# Substitutions in a computed minibinder against an insect lysine methyltransferase

The target is the protein-lysine N-methyltransferase KUF71_013650 from Neoptera, the large group of wing-folding insects; the sequence shown may be one domain of it. Enzymes of this class transfer methyl groups to lysine side chains.

Target sequence: MADSDSEDVPALPADTLAILQQFQQEQLEKRRKLEESAQNPHSESDDIEIEEDWQLSQFWYDETTAQTLAKEALRCTENKGRIALISCPTLYRPLVKLKGPECDVKLLEFDRRFSVYGESFIFYDYNTPLELPSDLLKSFDLVIADPPFLSEECLLKVAETIEWLKKDRVILCTGAVMQKVAEDRLHLRKCKFTPHHKNNLGNEFSCYSNYDMDSFVNL

The site combines a helical segment, Leu12 to Gln27, with loops around Glu51 to Phe59, Pro147 to Leu150 and Asn199 to Asn203. It offers greasy and aromatic surface (Leu12, Leu20, Phe23, Trp54, Phe59) beside acidic residues (Glu26, Glu51, Glu52, Asp53).

The binder is an 89-residue helical minibinder.

Starting binder sequence: GFSEEEREIVRKVIEEVRARGGDLIEAFGINPEDLTESQRRQFRFLNLLGQFDEEQLNELERMLDPELREIMINLAKAGLDIFPKFSKR

Co-folded model of the target and the binder:
């Protein structure tokens, strides 16, 4: 008669199930809020704080980074024409606040919570990089992209979208580990400007462009 | 239960958490007051995974209904994504 039978019923760390159930409740609440937003589309511009969802690989820029990129975007497009934001929603509100009436900004984003921006929001999944309204083809004077995942696969798929959308200029923000891909495959050059996030990420991020950004941005 | 691919994702997370001493907030030098409650909960769950052996993982697989299994797998996938973002390379 051995006591080894108790070894076949392992004790799980406490709280394992409770933590998963808390995430389940959180998902239900997100679904409810999205449904409410679809039924009440008024007053979205001032009061809506959309939090980072790490399951979607969302990490928000700090305020200085967002303002710097928004100002450069308007400078290099002379506050006219069209700017596409790919997976970098924290740039939308600073851009809209600073832009003039001749500048059009579109946000291409997977997270439908950003549909509160109305006609400026375009649903975008990098896994289907060209599945976009055909009137966007080669229509953007500037494309700013921040691919959500640090992988060559994701970056190259976003690059397909960038090429399809752009008429002229590109700003790419991604992890410093992607430098060779950005330079060799996308033909971009590293900028002196370094983007920073609200959470102090340990992995360095870098900014890349196909034009001279360094003469105008020193941060 | 988990597919073999999903099971391997969880094993990779377990290995990464253990390699960092079992406390990701400490290992990444994060001030927990800079995190939301959901983000702290994510780190708590990942830290817990680091304590699992194969028998405990088998038991967890048996205990979870399909929705909770999906939630767990999505948390593990998110874990693999955040490791390179918080780790210095």
């Amino acid at each position: 008669m051995a006591d080894s039978d108790s070894e076949d019923v392992p004790a799980l760390p406490a709280d394992t199930l409770a933590i998963l159930q808390q995430f389940q409740q959180e998902q239900l609440e997100k679904r409810r809020k999205l449904e409410e937003s679809a039924q009440n589309p008024h007053s979205e511009s001032d009061d809506i704080e959309i939090e980072e969802d790490w399951q979607l690989s969302q990490f928000w820029y700090d305020e200085t980074t967002a303002q710097t990129l928004a100002k450069e975007a308007l400078r290099c497009t002379e506050n006219k024409g069209r700017i596409a934001l790919i997976s970098c929603p924290t740039l939308y509100r600073p851009l809209v606040k600073l832009k003039g009436p001749e500048c059009d900004v579109k946000l291409l984003e997977f997270d439908r919570r950003f549909s509160v921006y109305g006609e400026s929001f375009i649903f975008y999944d990098y896994n289907t990089p060209l599945e976009l309204p055909s009137d966007l083809l080669k229509s953007f004077d500037l494309v700013i992209a921040d691919p959500p995942f640090l992988s060559e696969e994701c970056l190259l798929k976003v690059a397909e979208t960038i090429e399809w959308l752009k008429k002229d200029r590109v700003i790419l923000c991604t992890g410093a580990v992607m430098q060779k891909v950005a330079e060799d495959r996308l033909h971009l050059r590293k900028c002196k400007f370094t983007p920073h996030h609200k959470n102090n990420l340990g992995n360095e991020f870098s900014c890349y462009s196909n034009y001279d950004m360094d003469s105008f941005v020193n941060l | 239960g988990f597919s073999e691919e999903e099971r391997e994702i969880v094993r990779k997370v377990i290995e990464e958490v253990r390699a960092r001493g079992g406390d990701l907030i400490e290992a990444f030098g994060i001030n927990p007051e800079d995190l939301t409650e959901s983000q702290r909960r994510q780190f708590r769950f990942l830290n817990l995974l680091g304590q699992f052996d194969e028998e405990q993982l088998n038991e967890l697989e048996r205990m979870l209904d399909p929705e909770l299994r999906e939630i767990m797998i999505n948390l593990a996938k998110a874990g693999l994504d955040i490791f390179p973002k918080f780790s210095k390379r």

Its helix 3 and helix 5 supply most of the modelled contacts, and helix 4 covers the start of the target's helical segment. All structures and binding outcomes here are computed; none is a laboratory measurement. Each trial is compared with the current lead, which at first is the starting binder.

## 1. p.Gln39Asp

The model says p.Gln39Asp leaves the interface with the target intact, so the current lead stays as it is. In the lead, binder Gln39, on helix 3, hydrogen-bonds to target Glu52 and packs against target Trp54. Asp39 keeps the Trp54 contact and exchanges the Glu52 bond for one to the backbone of Trp54. It also brings a negative charge close to target Asp53. The new bond may offset that unfavorable charge, which would fit an even result.

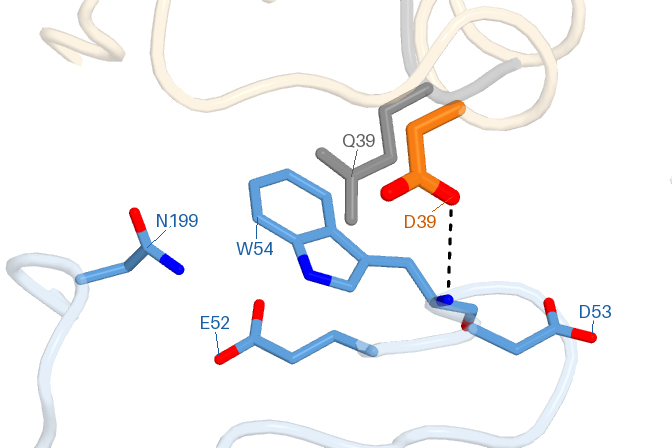
Close-up of p.Gln39Asp, with the old side chain gray, the new one orange and target residues Glu52, Asp53, Trp54 and Asn199 blue. Here and below, any dashes link polar atoms that lie close in one sampled model; only those that persist from model to model count as bonds in the text.

## 2. p.Gln42Phe/p.Asp81Asn/p.Lys85Tyr

Introduced into this binder, p.Gln42Phe/p.Asp81Asn/p.Lys85Tyr is predicted to be an improvement for binding, and the triple variant becomes the current lead. On helix 3, Gln42 packs on target Phe23, whereas Phe42 packs on Trp54. On helix 5, Asn81 keeps the hydrogen bond to Ser57 that Asp81 makes, and adds bonds to the Pro148 backbone and, through its own backbone, to Asn203. Lys85 gives up a broad set of contacts with Ser57, Phe59, Pro148, Leu150, Gly202 and Asn203; Tyr85 only grazes Asn203 in this model. The binder also shifts on the target. An aromatic side chain against Trp54 is a plausible contributor, but the three substitutions arrive together and their shares cannot be separated.

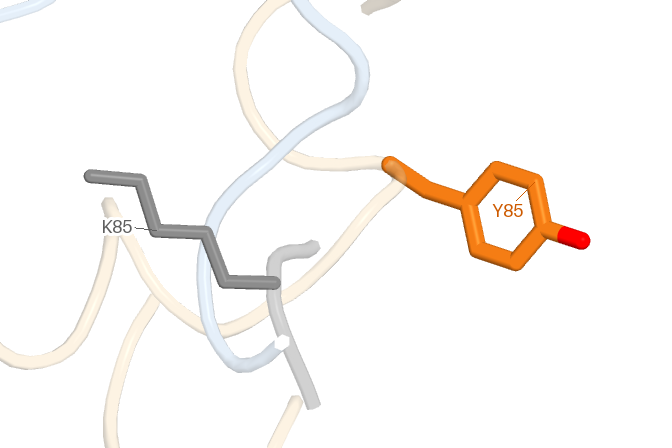
Close-up of p.Lys85Tyr, with the old binder laid onto the new pose; no target residue is close enough to be drawn.

## 3. p.Phe52Ile

A change is made to the binder: p.Phe52Ile. The predicted outcome for binding is no change, and the current lead is kept. Phe52, in the loop after helix 3, packs on target Leu12, Pro13 and Thr16. Ile52 retains only Leu12, while the neighboring binder residue Gln56 picks up Pro13. Both side chains are hydrophobic, which probably suits this greasy patch well enough to absorb the smaller contact area.

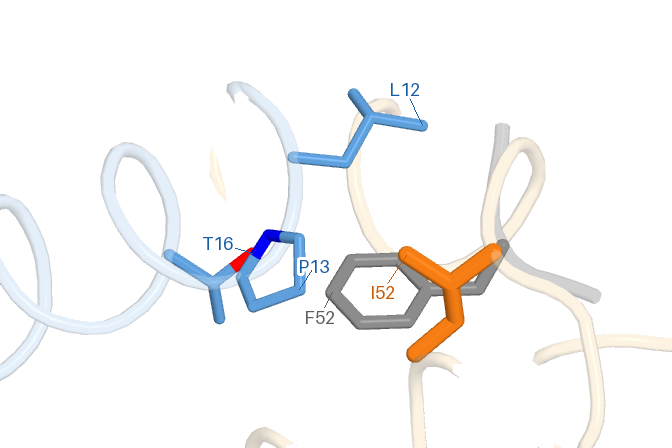
Close-up of p.Phe52Ile near target residues Leu12, Pro13 and Thr16.

## 4. p.Ser87Gln

The predicted binding outcome for p.Ser87Gln, with the current lead as the point of comparison, is a wash; the lead does not change. Ser87 lies in the tail after helix 5 and packs on target Val177. Gln87 leaves Val177 and hydrogen-bonds to target Glu204 instead. Nearby, Asn81 gains packing on Phe149 and Tyr85 on Phe205. One polar side chain replaces another at the margin of the interface, so the new bond may simply compensate for the lost contact.

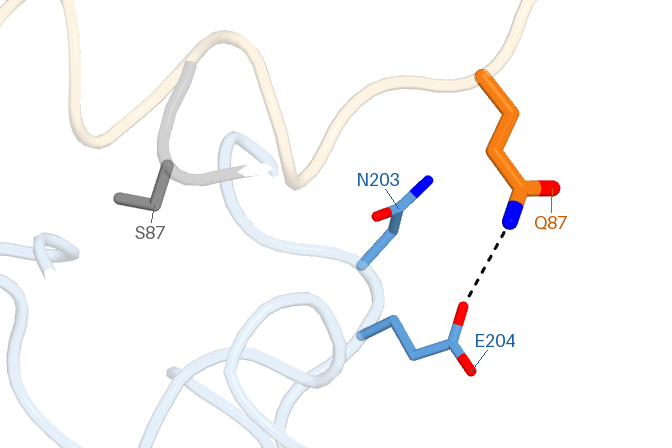
Close-up of p.Ser87Gln, with the old binder laid onto the new pose, near target residues Asn203 and Glu204.

## 5. p.Leu68Ile/p.Ile71Ser/p.Leu75Trp

All told, the p.Leu68Ile/p.Ile71Ser/p.Leu75Trp variant is predicted to bind the target far more weakly, and the current lead stands. These helix 5 residues face the target's helical segment: Leu68 packs on Leu20, Gln21 and Gln24, Ile71 on Gln24 and Gln27, and Leu75 on Phe23 and Gln55. For the variant, the model gives no binding arrangement reliable enough to read contacts from. Putting polar serine and bulky tryptophan into a hydrophobic row may be disruptive, but the trial does not show which substitution matters most.

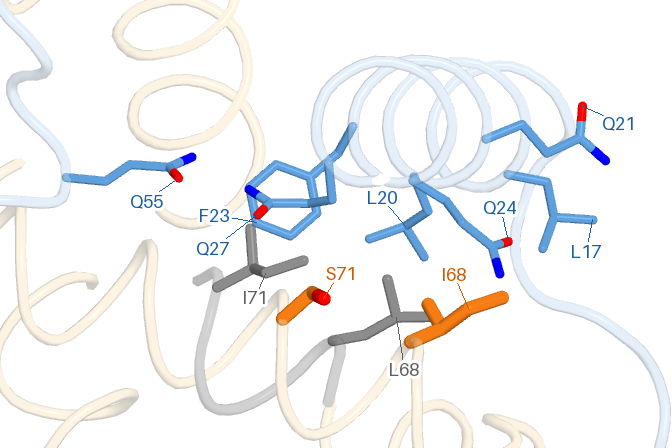
Close-up of p.Leu68Ile and p.Ile71Ser near target residues Leu17, Leu20, Gln21, Phe23, Gln24, Gln27 and Gln55.

## 6. p.Gln51Trp

The model says p.Gln51Trp leaves the interface with the target intact, and the lead is unchanged. Gln51, at the end of helix 3, packs on target Leu12, and so does Trp51. Elsewhere, Tyr85 gains Asn203 and Phe86 gains Leu201, while Leu60 loses Leu17 and Met63 loses Ala14. The larger aromatic ring reaches no additional target residue, which may be why its bulk brings no predicted benefit.

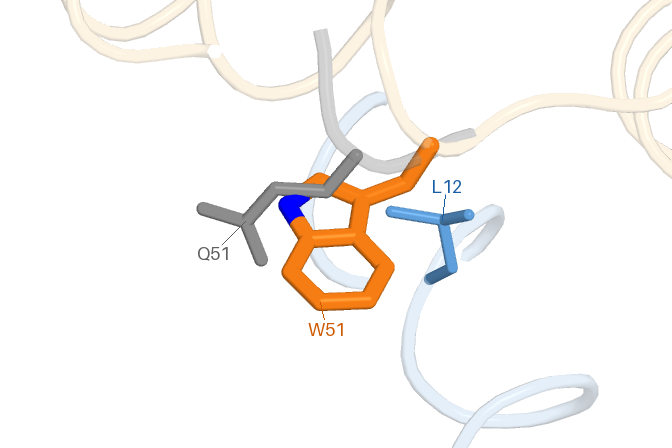
Close-up of p.Gln51Trp near target residue Leu12.

## 7. p.Glu67Met

Introduced into this binder, p.Glu67Met is predicted to be a neutral change for binding, so the current lead remains. Glu67, on helix 5, both hydrogen-bonds to and packs on target Gln24. Met67 keeps the packing but cannot make the side-chain hydrogen bond. The flexible, greasy methionine probably recovers in packing about what the lost bond supplied.

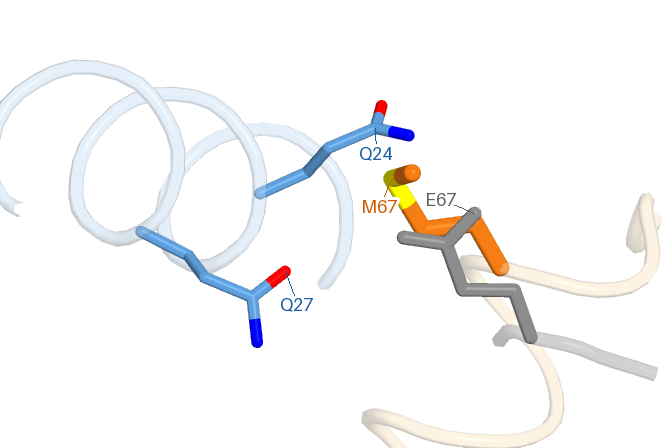
Close-up of p.Glu67Met near target residues Gln24 and Gln27.

## 8. p.Asn74Glu

A change is made to the binder: p.Asn74Glu. The predicted outcome for binding is an improvement, and this variant becomes the current lead. Asn74, on helix 5, only brushes target Gln55, and Glu74 has no steady target contact. Around it, Leu35 gains packing on Trp54, while Phe42 and Ala78 gain Gln55. In exchange, Leu60 loses Leu17, Lys77 loses Phe149 and Ala78 loses Ser57. The contacts do not explain the gain, since the new side chain itself touches nothing consistently.

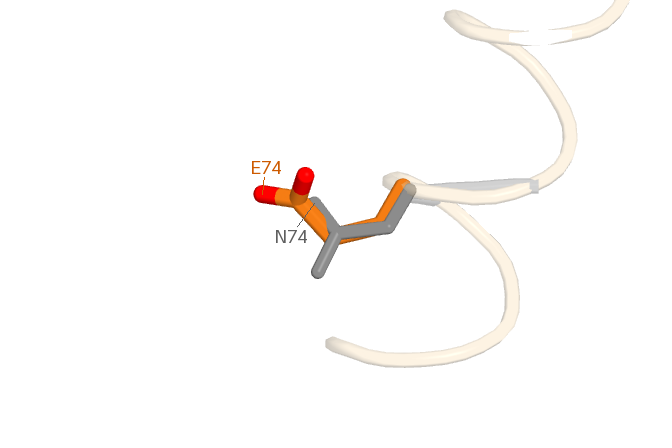
Close-up of p.Asn74Glu, with the old binder laid onto the new pose; no target residue is close enough to be drawn.

## 9. p.Ala78Gln

The predicted binding outcome for p.Ala78Gln, with the current lead as the point of comparison, is a large loss, and the lead is retained. Ala78, on helix 5, packs on target Gln55. Gln78 packs on both Trp54 and Gln55 and hydrogen-bonds to the Gln55 backbone. Yet Phe42 loses Gln55, Ile82 loses Ser57 and Pro84 loses Leu150. The longer side chain may be too large for this spot, costing its neighbors more than its own contacts return.

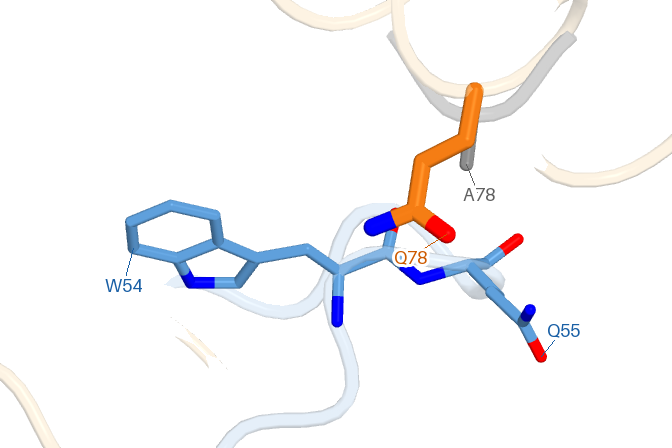
Close-up of p.Ala78Gln near target residues Trp54 and Gln55.

## 10. p.Phe45Tyr/p.Phe52Met/p.Phe86Ala

All told, the p.Phe45Tyr/p.Phe52Met/p.Phe86Ala variant is predicted to bind the target more weakly, so the current lead holds. On helix 3, Tyr45 keeps the contacts of Phe45 with Thr16 and Leu20 and adds Ile19. Met52 keeps Leu12 and Thr16 but drops Pro13. At the end of helix 5, Phe86 packs on Trp54 and Phe59, and Ala86 reaches neither steadily. Loss of that aromatic ring is the clearest deficit, though the trial does not isolate it from the other two substitutions.

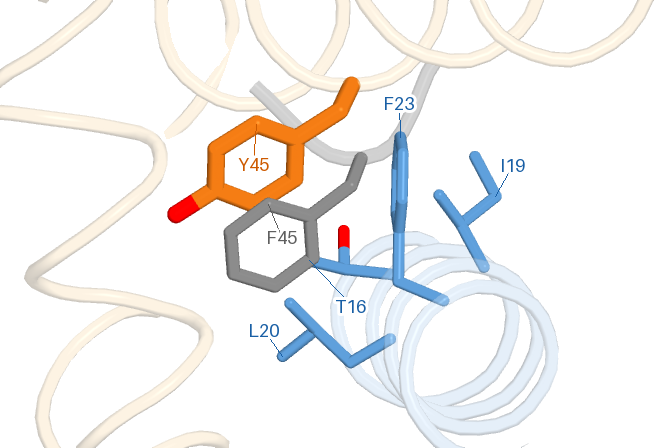
Close-up of p.Phe45Tyr near target residues Thr16, Ile19, Leu20 and Phe23.

## 11. p.Ser38Glu/p.Leu48Ile/p.Ile82Gln

The model says p.Ser38Glu/p.Leu48Ile/p.Ile82Gln greatly weakens the interface with the target, and the current lead is kept. Ser38, on helix 3, hydrogen-bonds to target Glu26. Glu38 forms a salt bridge with Lys30 but sits near the like charges of Glu26 and Asp53. Ile48 keeps Leu12 and loses Asp15 and Ile19, while Gln82 keeps Phe59 and loses Ser57. Charge repulsion and a polar group in a greasy contact both fit the decline, but the effects remain entangled.

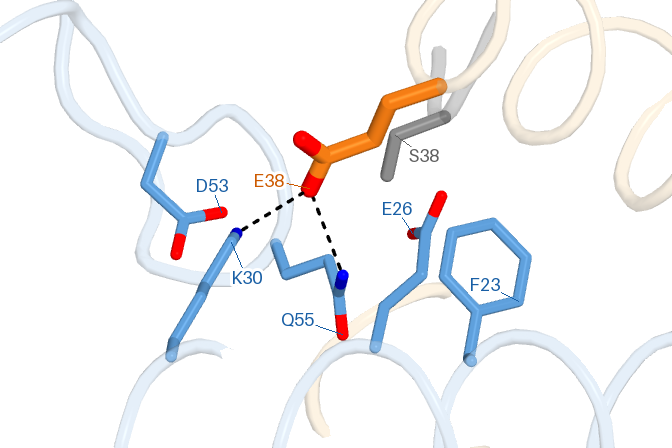
Close-up of p.Ser38Glu near target residues Phe23, Glu26, Lys30, Asp53 and Gln55.

## 12. p.Ile82Val

Introduced into this binder, p.Ile82Val is predicted to be a setback for binding, and the lead does not move. Ile82, on helix 5, packs on target Ser57 and Phe59; Val82 holds only Phe59. Phe42 also loses Gln55, and Tyr85 loses Ser57. Valine is just as hydrophobic in character but smaller, so it probably fills this contact less completely.

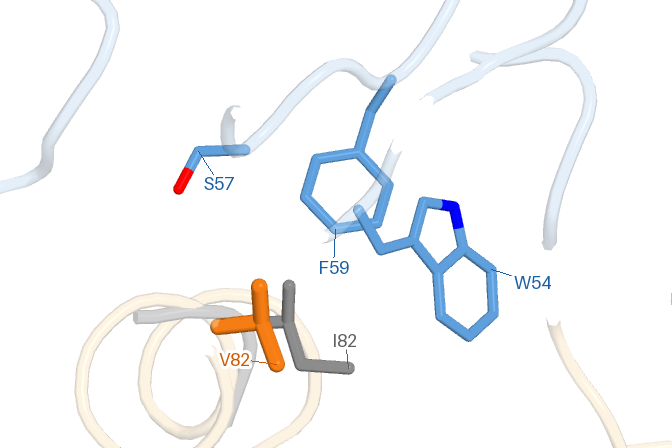
Close-up of p.Ile82Val near target residues Trp54, Ser57 and Phe59.

## 13. p.Leu75Phe

A change is made to the binder: p.Leu75Phe. The predicted outcome for binding is a decline, and the current lead is retained. Leu75 and Phe75 both pack on target Phe23 and Gln55. Around them, Phe45 gains Ile19 and Phe23, and Ile71 gains Phe23, but Phe42 loses Gln55, Leu48 loses Ile19 and Ile82 loses Ser57. The bulkier ring may disturb its surroundings, although the mixed contact changes do not settle the matter.

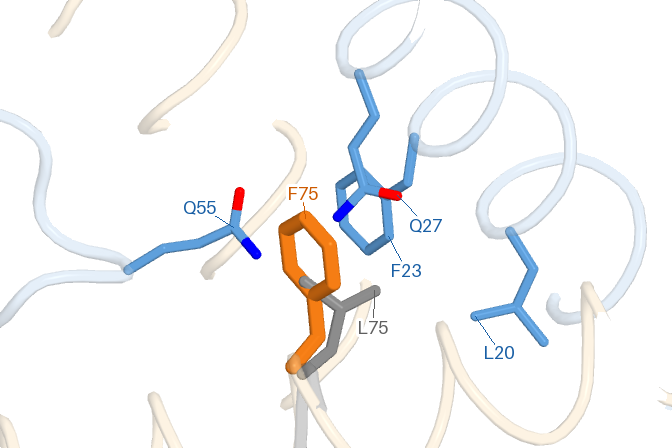
Close-up of p.Leu75Phe near target residues Leu20, Phe23, Gln27 and Gln55.

## 14. p.Gln39Asp in the current lead

The predicted binding outcome for p.Gln39Asp, with the current lead as the point of comparison, is a gain, and this variant becomes the lead. Here Gln39 packs on target Trp54 without the Glu52 hydrogen bond seen in the starting binder. Asp39 keeps the Trp54 packing, still close to the like charge of Asp53. Ile30 gains Trp54, and Ser38 gains a hydrogen bond to Gln55. With no Glu52 bond left to lose, the exchange may cost less than it does in the starting binder, but the contacts do not fully explain the gain.

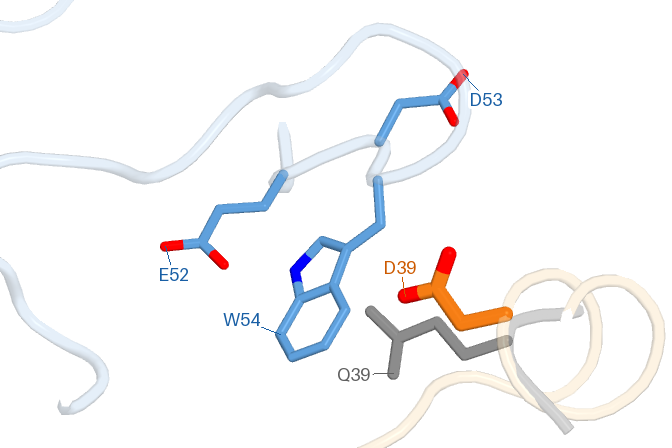
Close-up of p.Gln39Asp in the later lead, near target residues Glu52, Asp53 and Trp54.

## 15. p.Phe42Gln

All told, the p.Phe42Gln variant is predicted to bind the target far more weakly, so the current lead stays in place. Phe42 packs on target Gln55, whereas Gln42 makes only faint contact with Phe23, Trp54 and Gln55. Phe45 exchanges Thr16 for Ile19, and Leu48 loses Leu12 and Asp15, while Gln51 gains Pro13 and Glu55 gains Pro10. Replacing a large aromatic side chain with a polar one probably weakens the hydrophobic contact here.

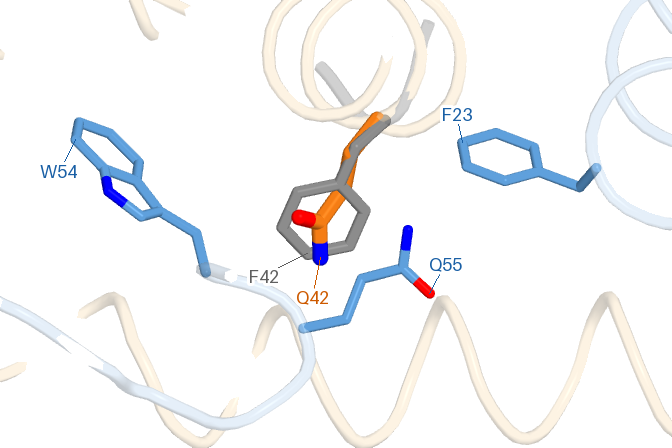
Close-up of p.Phe42Gln near target residues Phe23, Trp54 and Gln55.

## The overall best design

The best design is the lead from trial 14. It carries p.Gln39Asp/p.Gln42Phe/p.Asn74Glu/p.Asp81Asn/p.Lys85Tyr and is predicted to bind far better than the starting binder.

Final binder sequence: GFSEEEREIVRKVIEEVRARGGDLIEAFGINPEDLTESDRRFFRFLNLLGQFDEEQLNELERMLDPELREIMIELAKAGLNIFPYFSKR

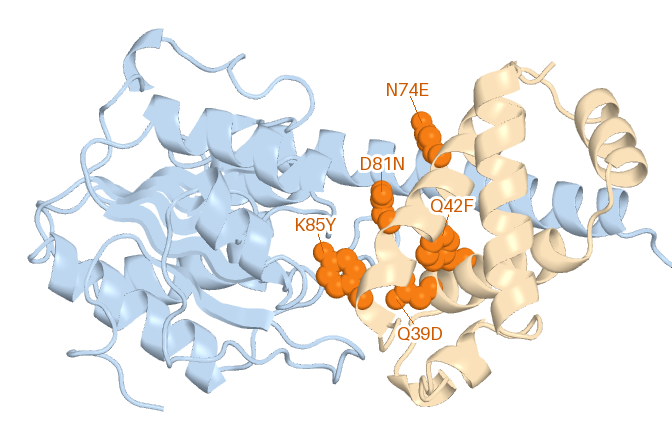
The whole final complex, with the target pale blue, the binder pale orange and the side chains that differ from the start shown as orange spheres.

## What this target wants from a binder

The predictions favor a hydrophobic helix 5 face against the target's helical segment and Phe59. Leucine at 75 is preferred to phenylalanine, and isoleucine at 82 to valine, so size matters as well as greasiness. Position 78 favors small alanine over glutamine, even though glutamine gains a hydrogen bond. Leu68 and Ile71 look worth keeping, but they are tested only alongside a change at 75.

On helix 3, position 42 favors phenylalanine over glutamine in the final setting. Aspartate at 39 depends on context: neutral in the starting binder, favorable later. Glutamate at 74 is favored for reasons the contacts do not reveal. Asn81 and Tyr85 belong to a successful combination, and their separate value is unknown.

Positions 51, 52, 67 and 87 tolerate the single substitutions tried, so they offer freedom rather than clear gains. Phe86 probably merits an aromatic side chain against Trp54 and Phe59, though its loss is tested only in combination. Extra negative charge near Glu26 and Asp53 calls for caution, not a ban: Glu38 appears in a failing combination, yet Asp39 is accepted. The main things to avoid are oversized or polar side chains in the tight, greasy parts of helix 5.